# Designing a minibinder against an ECF sigma factor

The target was an RNA polymerase sigma-70 factor of the ECF subfamily, from Bacteroidales.

Target sequence: MDLQQFEIKILPLKNKIYRLAKALLNNTNEAEDAVQDIYLKLWSSRKELEKAENLTALTLQIARNHCIDRIRSRNRVQFSDLIDNDESFSSEPSPYEQTEQKDLVKNVKQLISELPEQQRIVIHLRDVEGLEMDEIAAITGMTENAIKVYLSRARQSIRKSFLGK

Starting minibinder: MSREGLEALRRVAERARERLDSASDEEIAEFKEEFKEAVRDDPDLAFLIRVLLYGGPTSAREALREVVMAVEIYLREEEQ

Backbone model:
Amino acid sequence: MDLQQFEIKILPLKNKIYRLAKALLNNTNEAEDAVQDIYLKLWSSRKELEKAENLTALTLQIARNHCIDRIRSRNRVQFSDLIDNDESFSSEPSPYEQTEQKDLVKNVKQLISELPEQQRIVIHLRDVEGLEMDEIAAITGMTENAIKVYLSRARQSIRKSFLGK
Amino acid sequence: MSREGLEALRRVAERARERLDSASDEEIAEFKEEFKEAVRDDPDLAFLIRVLLYGGPTSAREALREVVMAVEIYLREEEQ
């Protein structure tokens, strides 16, 4: 597969890659940087992409793995640079601590960002991207039963927070 | 969302508001499909509606009341 064929196959997936990166990294600048790194990884894997039975699933698997690696690497650097800080993850503001949330859609997106990682990726892939259970399993390495459990938990958490319960 | 999409969504919400307390199970299933169709071209609203429809141990009727509420808030925001 040459560069032109690669771009034709991957260009339609660029927005899906970005949305997944933003959902996992929770930061616009980091997501943009990650997309460029993901493009390089996809180019390196172009022979496998050419043979893939499901190009979208393999592409998003590579993208997800890269984003997870960025999260883990960033946490190690921050931890090694700081004195022990047990409370860094418990101090995130909740949606109910926001003083003025006027946009229904913006409120829901904030609630997604506060989900645990496994719940966040599963609800994104199923309810935002519309992928089927077998595609999500291929992307995440989870069983379909685990996906169903995480999806049910994620939806319930968002619904409860949205309704103020 | 297009003006035509917003108008279609408004009509479904108004009918649901009037009918939902007395609707049969068949009418409730039809409302679920109508809402999903009306928001198909707005990914963010479609996401919220799916969370409300499928995100709890609630009856389909209760889930649709929550959808109507969310749609009415959305429509007021679009009018401003």

All structures and binding changes here were computed from modelled interfaces, and none was measured.

## 1. A70R

A70R was predicted to bind far more weakly than its parent, the best design so far. In binder helix 4, A70 had packed against target F162, whereas the variant could not be placed reliably on the target. A long, charged arginine probably fitted poorly where a methyl group had met an aromatic ring.

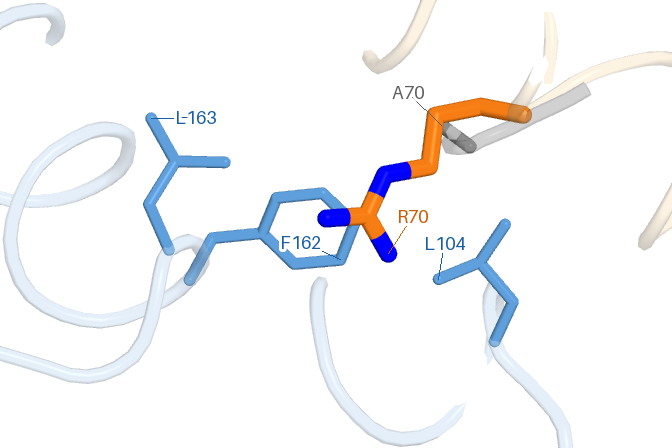
A70R near target L104, F162 and L163, with the old side chain gray, the new one orange and target residues blue. These views use one predicted model apiece and draw its polar contacts as dashes; the discussion ignores those that don't recur across predictions.

## 2. K36L/P43D/I49L

In the K36L/P43D/I49L variant, the modelled interaction was greatly weakened. Neither K36 in binder helix 2 nor P43 and I49 in helix 3 had made lasting contact with the target, yet no dependable binding arrangement emerged. The contacts did not explain this loss.

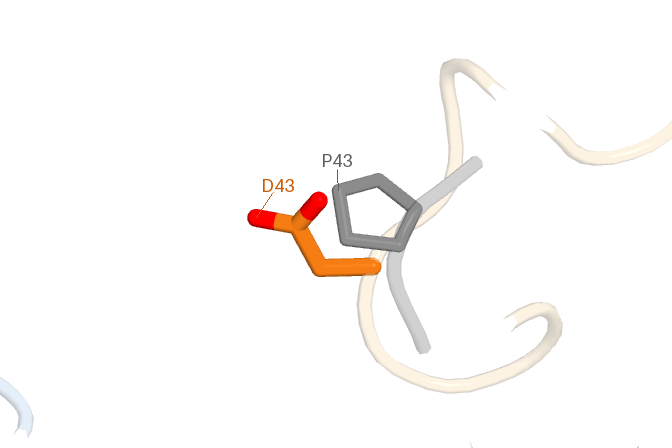
The P43D site, with no target residue near enough to draw.

## 3. R50L/G56A/P57L

Modelling suggested that, with R50L/G56A/P57L, the binder lost much of its affinity. R50 in helix 3 had only grazed target D127, and loop residues G56 and P57 had brushed target R159 and Q156, respectively. The variant's position was uncertain. Losing a positive charge near an aspartate, or reshaping a glycine-proline turn, could each have contributed.

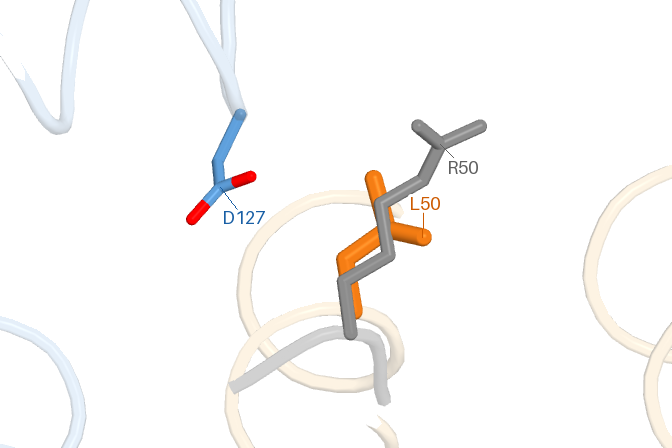
R50L beside target D127.

## 4. P57K/E66I

The binder was modified by P57K/E66I, and its predicted affinity fell sharply. E66 in helix 4 had formed a salt bridge with target R159 and packed against target L163, while P57 was peripheral. No convincing complex was found. Isoleucine cannot pair with arginine, so the missing bridge was a plausible cause, though the added lysine might also have mattered.

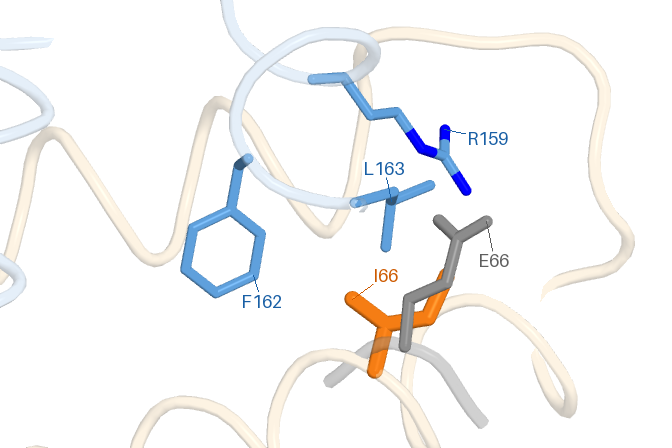
E66I with target R159, F162 and L163.

## 5. Y54D

With Y54D, predicted binding deteriorated severely. Y54 in binder helix 3 had lain against target R155, and the aspartate variant found no reliable placement. Although aspartate offered the opposite charge, this arginine seemed to be better served by a broad aromatic surface.

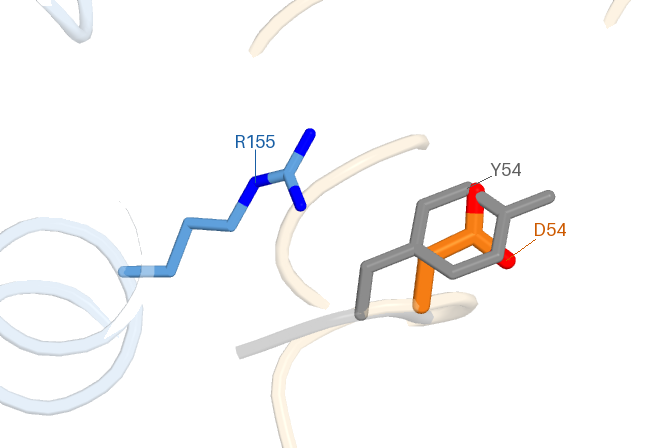
Y54D beside target R155.

## 6. F47Y/T58F

In the F47Y/T58F variant, the computed interaction was much weaker. F47 in helix 3 had occupied a largely nonpolar patch formed by target V108, I112, I123, D127 and V128; loop residue T58 had merely skimmed target R159. The variant's docking was unresolved. Burying a hydroxyl may have been costly, but so might the new ring in the loop.

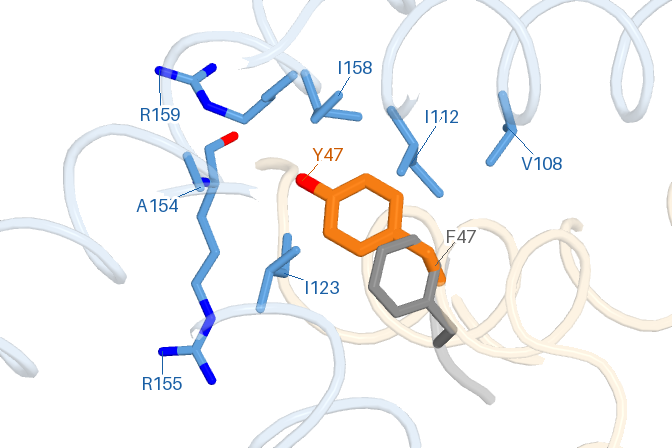
F47Y among target residues including V108, I112 and I123.

## 7. L52P/E66Q

Modelling suggested that L52P/E66Q cost the binder affinity. L52 in helix 3 had packed against target F162, and E66 had paired with target R159; the variant had no trustworthy placement. Proline tends to disrupt helices and glutamine lacks the charge for a salt bridge, so either could have been responsible.

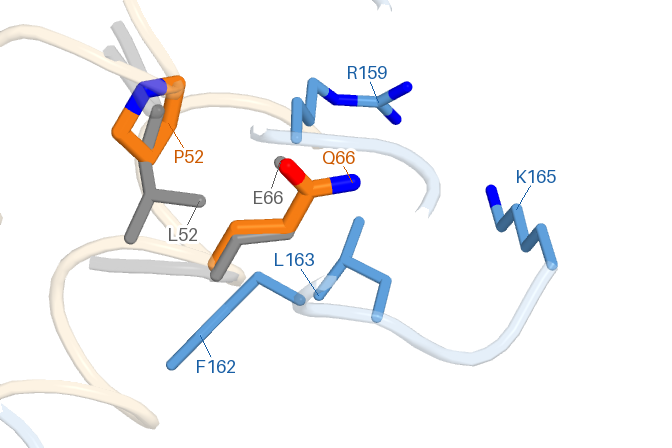
L52P/E66Q laid onto the parent's pose, near target R159, F162 and L163.

## 8. L52M/E77A

The binder received L52M/E77A, and its expected affinity dropped steeply. Besides altering the contact with target F162, this removed the helix 4 glutamate that lay against target D103 and hydrogen-bonded to the backbone of target L104. No clear binding geometry remained. That bond may have outweighed the repulsion from D103, although the more flexible methionine confounded the comparison.

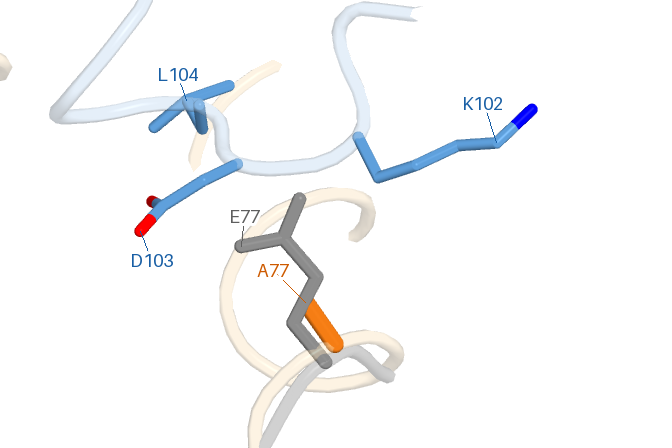
E77A laid onto the parent's pose, beside target K102, D103 and L104.

## 9. E37A/P43D/V51A

With E37A/P43D/V51A, predicted binding improved, and this variant became the parent. In helix 3, A51 kept valine's contacts with target R155 and I158 but not R159, and D43 newly reached target V128. Position 37 in helix 2 stayed off the interface.

Elsewhere, binder D44 gained target V108, F47 exchanged V108 for target H124, R50 settled against target D127, and E66 lost target L163. A smaller residue at 51 may have let the helix reseat, but no mutation was isolated. P43D had also appeared in variant 2, so it did not determine the outcome alone.

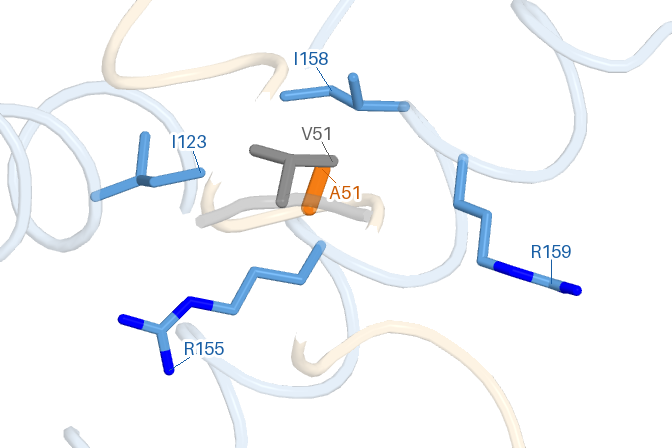
V51A with target I123, R155, I158 and R159.

## 10. Y54I/E77D

In the Y54I/E77D variant, the modelled interaction was greatly weakened. Binder Y54 had rested on target R155, and E77 had packed against target D103 and L104 while bonding to the L104 backbone. The variant could not be positioned with confidence. Isoleucine lacks tyrosine's flat face, and aspartate may have been too short for the hydrogen bond.

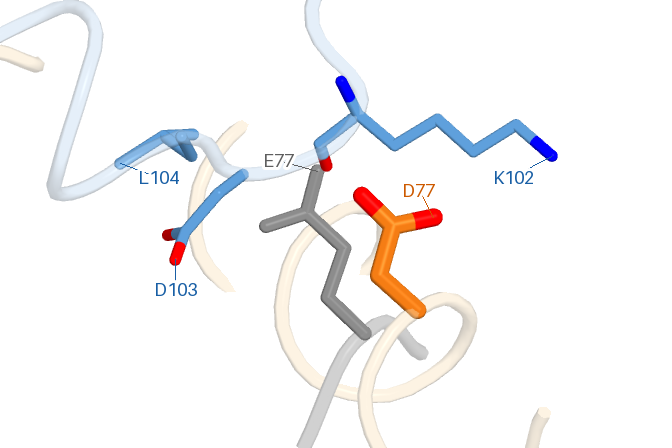
E77D laid onto the parent's pose, beside target K102, D103 and L104.

## 11. L48A/E77D

Modelling suggested that, with L48A/E77D, the binder lost much of its affinity. L48 in helix 3 had filled the space between target L104, V108 and F162, and no credible complex was obtained for the variant. Alanine probably left a hydrophobic cavity, but E77D, shared with the previous variant, could also account for the loss.

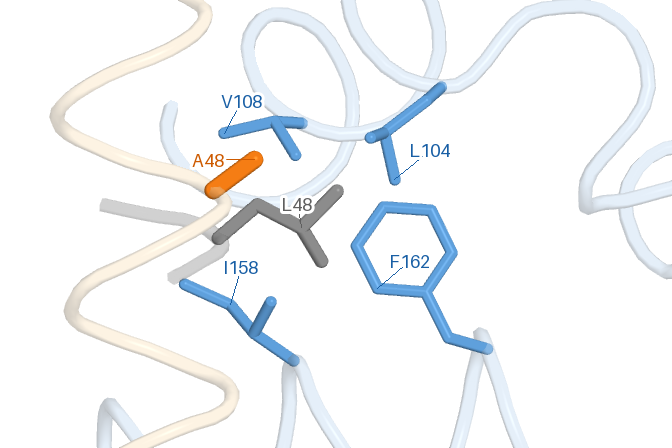
L48A among target L104, V108, I158 and F162.

## 12. D44A

The binder was modified by D44A, and its predicted affinity rose, so the mutation was carried forward. In helix 3, alanine packed against target V105, V108 and K109, just as aspartate had. The starting design's salt bridge from D44 to K109 was no longer seen in the parent. Alanine probably spared the cost of burying a charge beside valines, and it also favors helices.

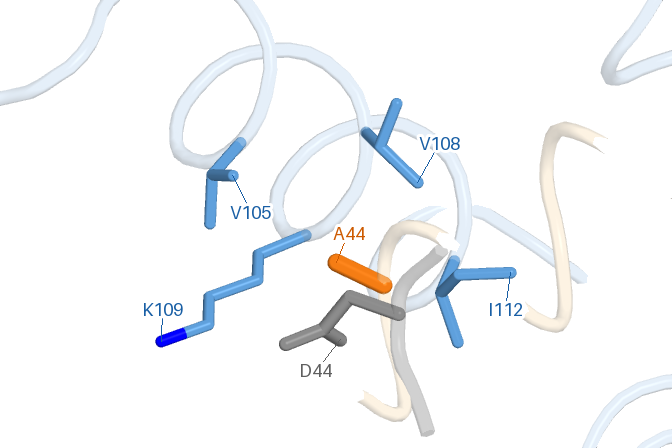
D44A with target V105, V108, K109 and I112.

## 13. F47W/A51L/P57M

With F47W/A51L/P57M, predicted binding deteriorated sharply. Binder F47 had contacted target I112, I123, H124, D127 and V128, A51 had sat against target R155 and I158, and P57 had grazed target R159. The variant lacked a dependable placement. Enlarging neighboring side chains on one helix face may have overfilled the site, though the loop mutation could not be excluded.

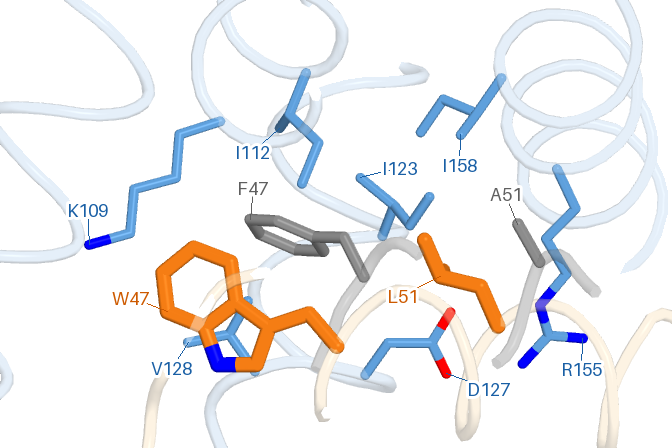
F47W/A51L among target residues including I112, I123, R155 and I158.

## 14. P57A

In the P57A variant, the computed interaction was essentially preserved, and the parent was kept. Alanine brushed target R159 as proline had, while binder E66 regained contact with target L163. The proline ring therefore seemed dispensable in this loop.

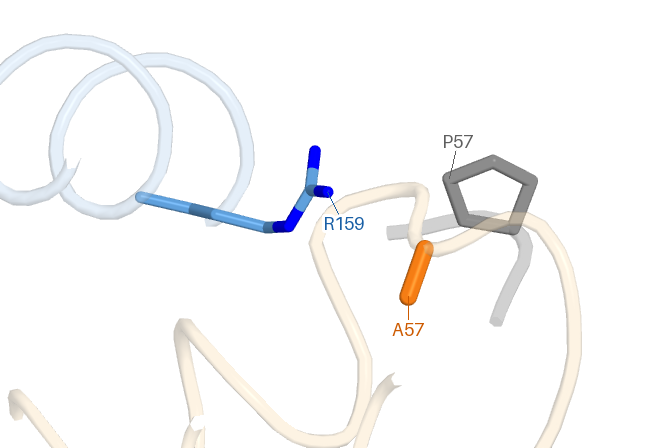
P57A near target R159.

## 15. E34R/P57A

Modelling suggested that E34R/P57A caused a large loss of affinity. The binder adopted a different pose, with A57 grazing target V105 instead of R159. Since P57A alone was neutral, the comparison implicated E34R. Position 34 in helix 2 made no persistent target contact before or after, so the charge reversal presumably acted indirectly.

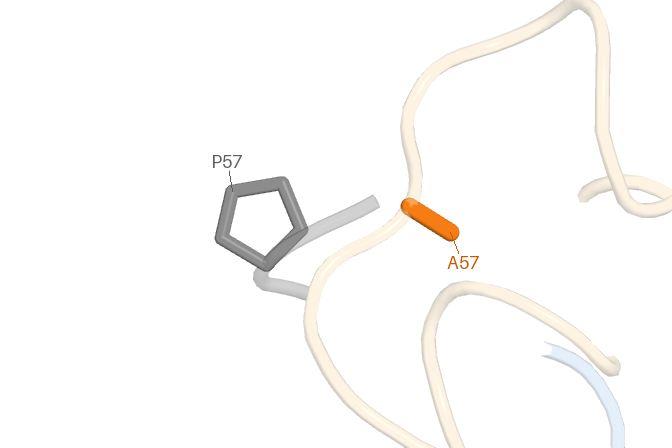
P57A with the parent laid onto the new pose and no target residue near enough to draw.

## 16. E34R/F47I

The binder received E34R/F47I, and its expected affinity fell steeply. The pose shifted, leaving I47 away from the patch phenylalanine had occupied and R34 still off the interface. Binder D43, A44 and I73 lost target V128, V108 and L104, respectively, although R50 gained a hydrogen bond to the target D127 backbone. With E34R already implicated, this said little about isoleucine itself.

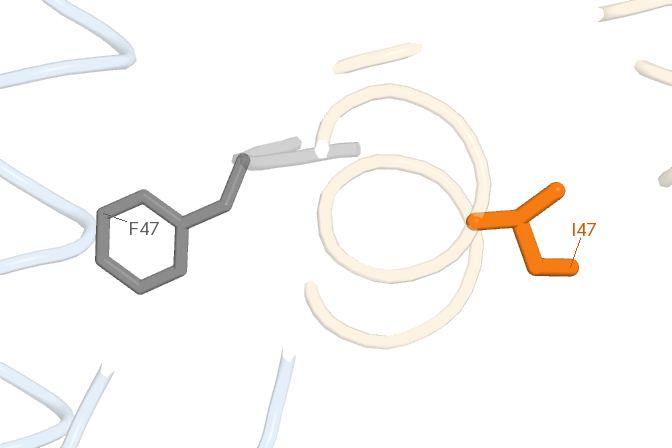
F47I with the parent laid onto the new pose and no target residue near enough to draw.

## 17. L48M/G55M

With L48M/G55M, predicted binding deteriorated greatly, and the pose changed. Where L48 had packed against target L104, V108 and F162, methionine only skimmed V108. Loop position 55 moved from light contact with target R155, Q156 and R159 to light contact with target V105 and K109. Leucine's branched shape, glycine's small size, or both may have been needed.

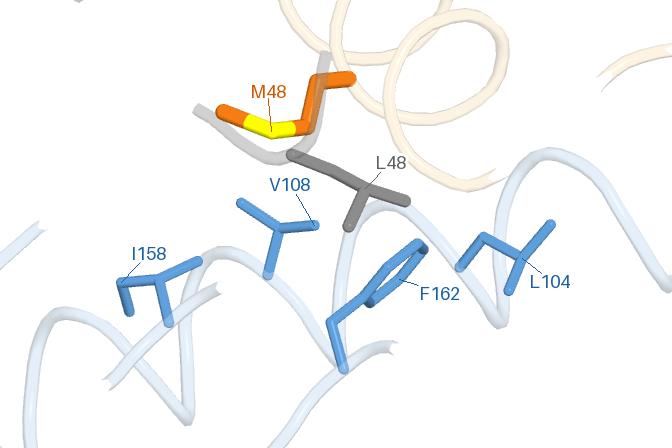
L48M with target L104, V108, I158 and F162.

## 18. D42N/F47I

In the D42N/F47I variant, the modelled interaction was strengthened, and both mutations were kept. I47 packed against target I112, I123 and V128, giving up phenylalanine's contacts with the polar H124 and D127. Loop residue 42, previously off the interface, now grazed target V105, and binder L45 began packing on that valine. Isoleucine plausibly suited the aliphatic patch, but its contribution could not be separated from that of the neutralized aspartate. Its tolerance here reinforced the suspicion that E34R had hurt variant 16.

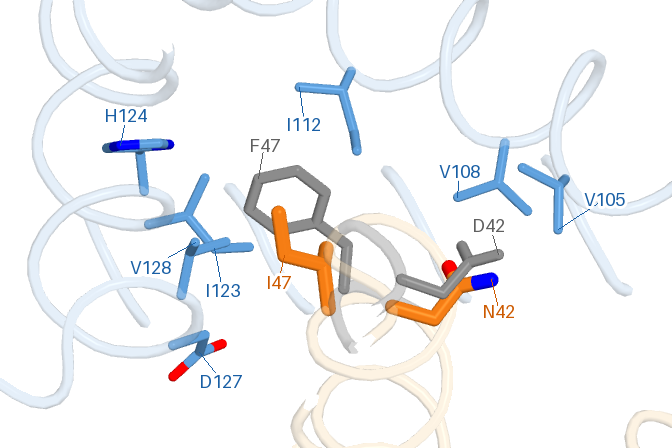
D42N/F47I with target residues including V105, I112, I123 and V128.

## The best design

The best design carried E37A/D42N/P43D/D44A/F47I/V51A. It was predicted to bind far better than the starting design, with a confidently modelled interface.

Final sequence: MSREGLEALRRVAERARERLDSASDEEIAEFKEEFKAAVRDNDALAILIRALLYGGPTSAREALREVVMAVEIYLREEEQ

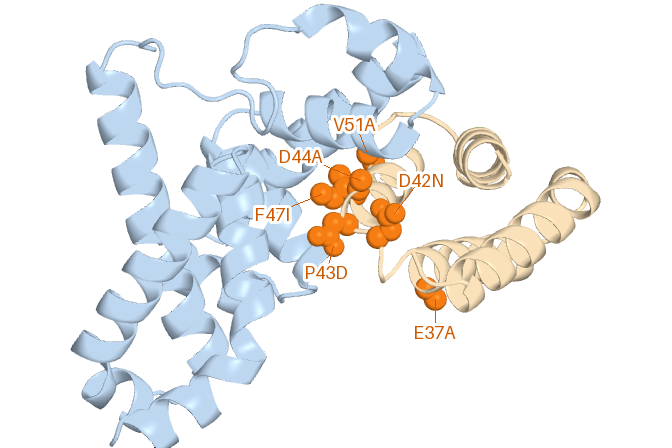
The final complex, with the target pale blue, the binder pale orange and side chains differing from the start as orange spheres.

## What the target wants

The predictions favored a closely fitted nonpolar face on binder helix 3. It had alanine at 44 against target V105 and V108, leucine at 45 against V105, isoleucine at 47 against I112, I123 and V128, and leucine at 48 against L104, V108 and F162. Alanine at 51 met target R155 and I158, and leucine at 52 met R159, F162 and L163. Helix 4 added a small A70 against target F162, I73 against L104 and Y74 against V105.

Around this core, the predictions favored aromatic Y54 on target R155, with binder D43 on V128 and R50 on D127. They also favored keeping glutamate at 66 for the salt bridge to target R159, and at 77 for hydrogen bonds to the target D103 and L104 backbone.

The clearest things to avoid were arginine at binder position 70, aspartate at 44 or 54, and arginine at 34, despite its lack of target contact. Evidence against larger residues at 47, 51 and 55, and against replacing L48, L52, E66 or E77, was less direct because it came from combined mutations.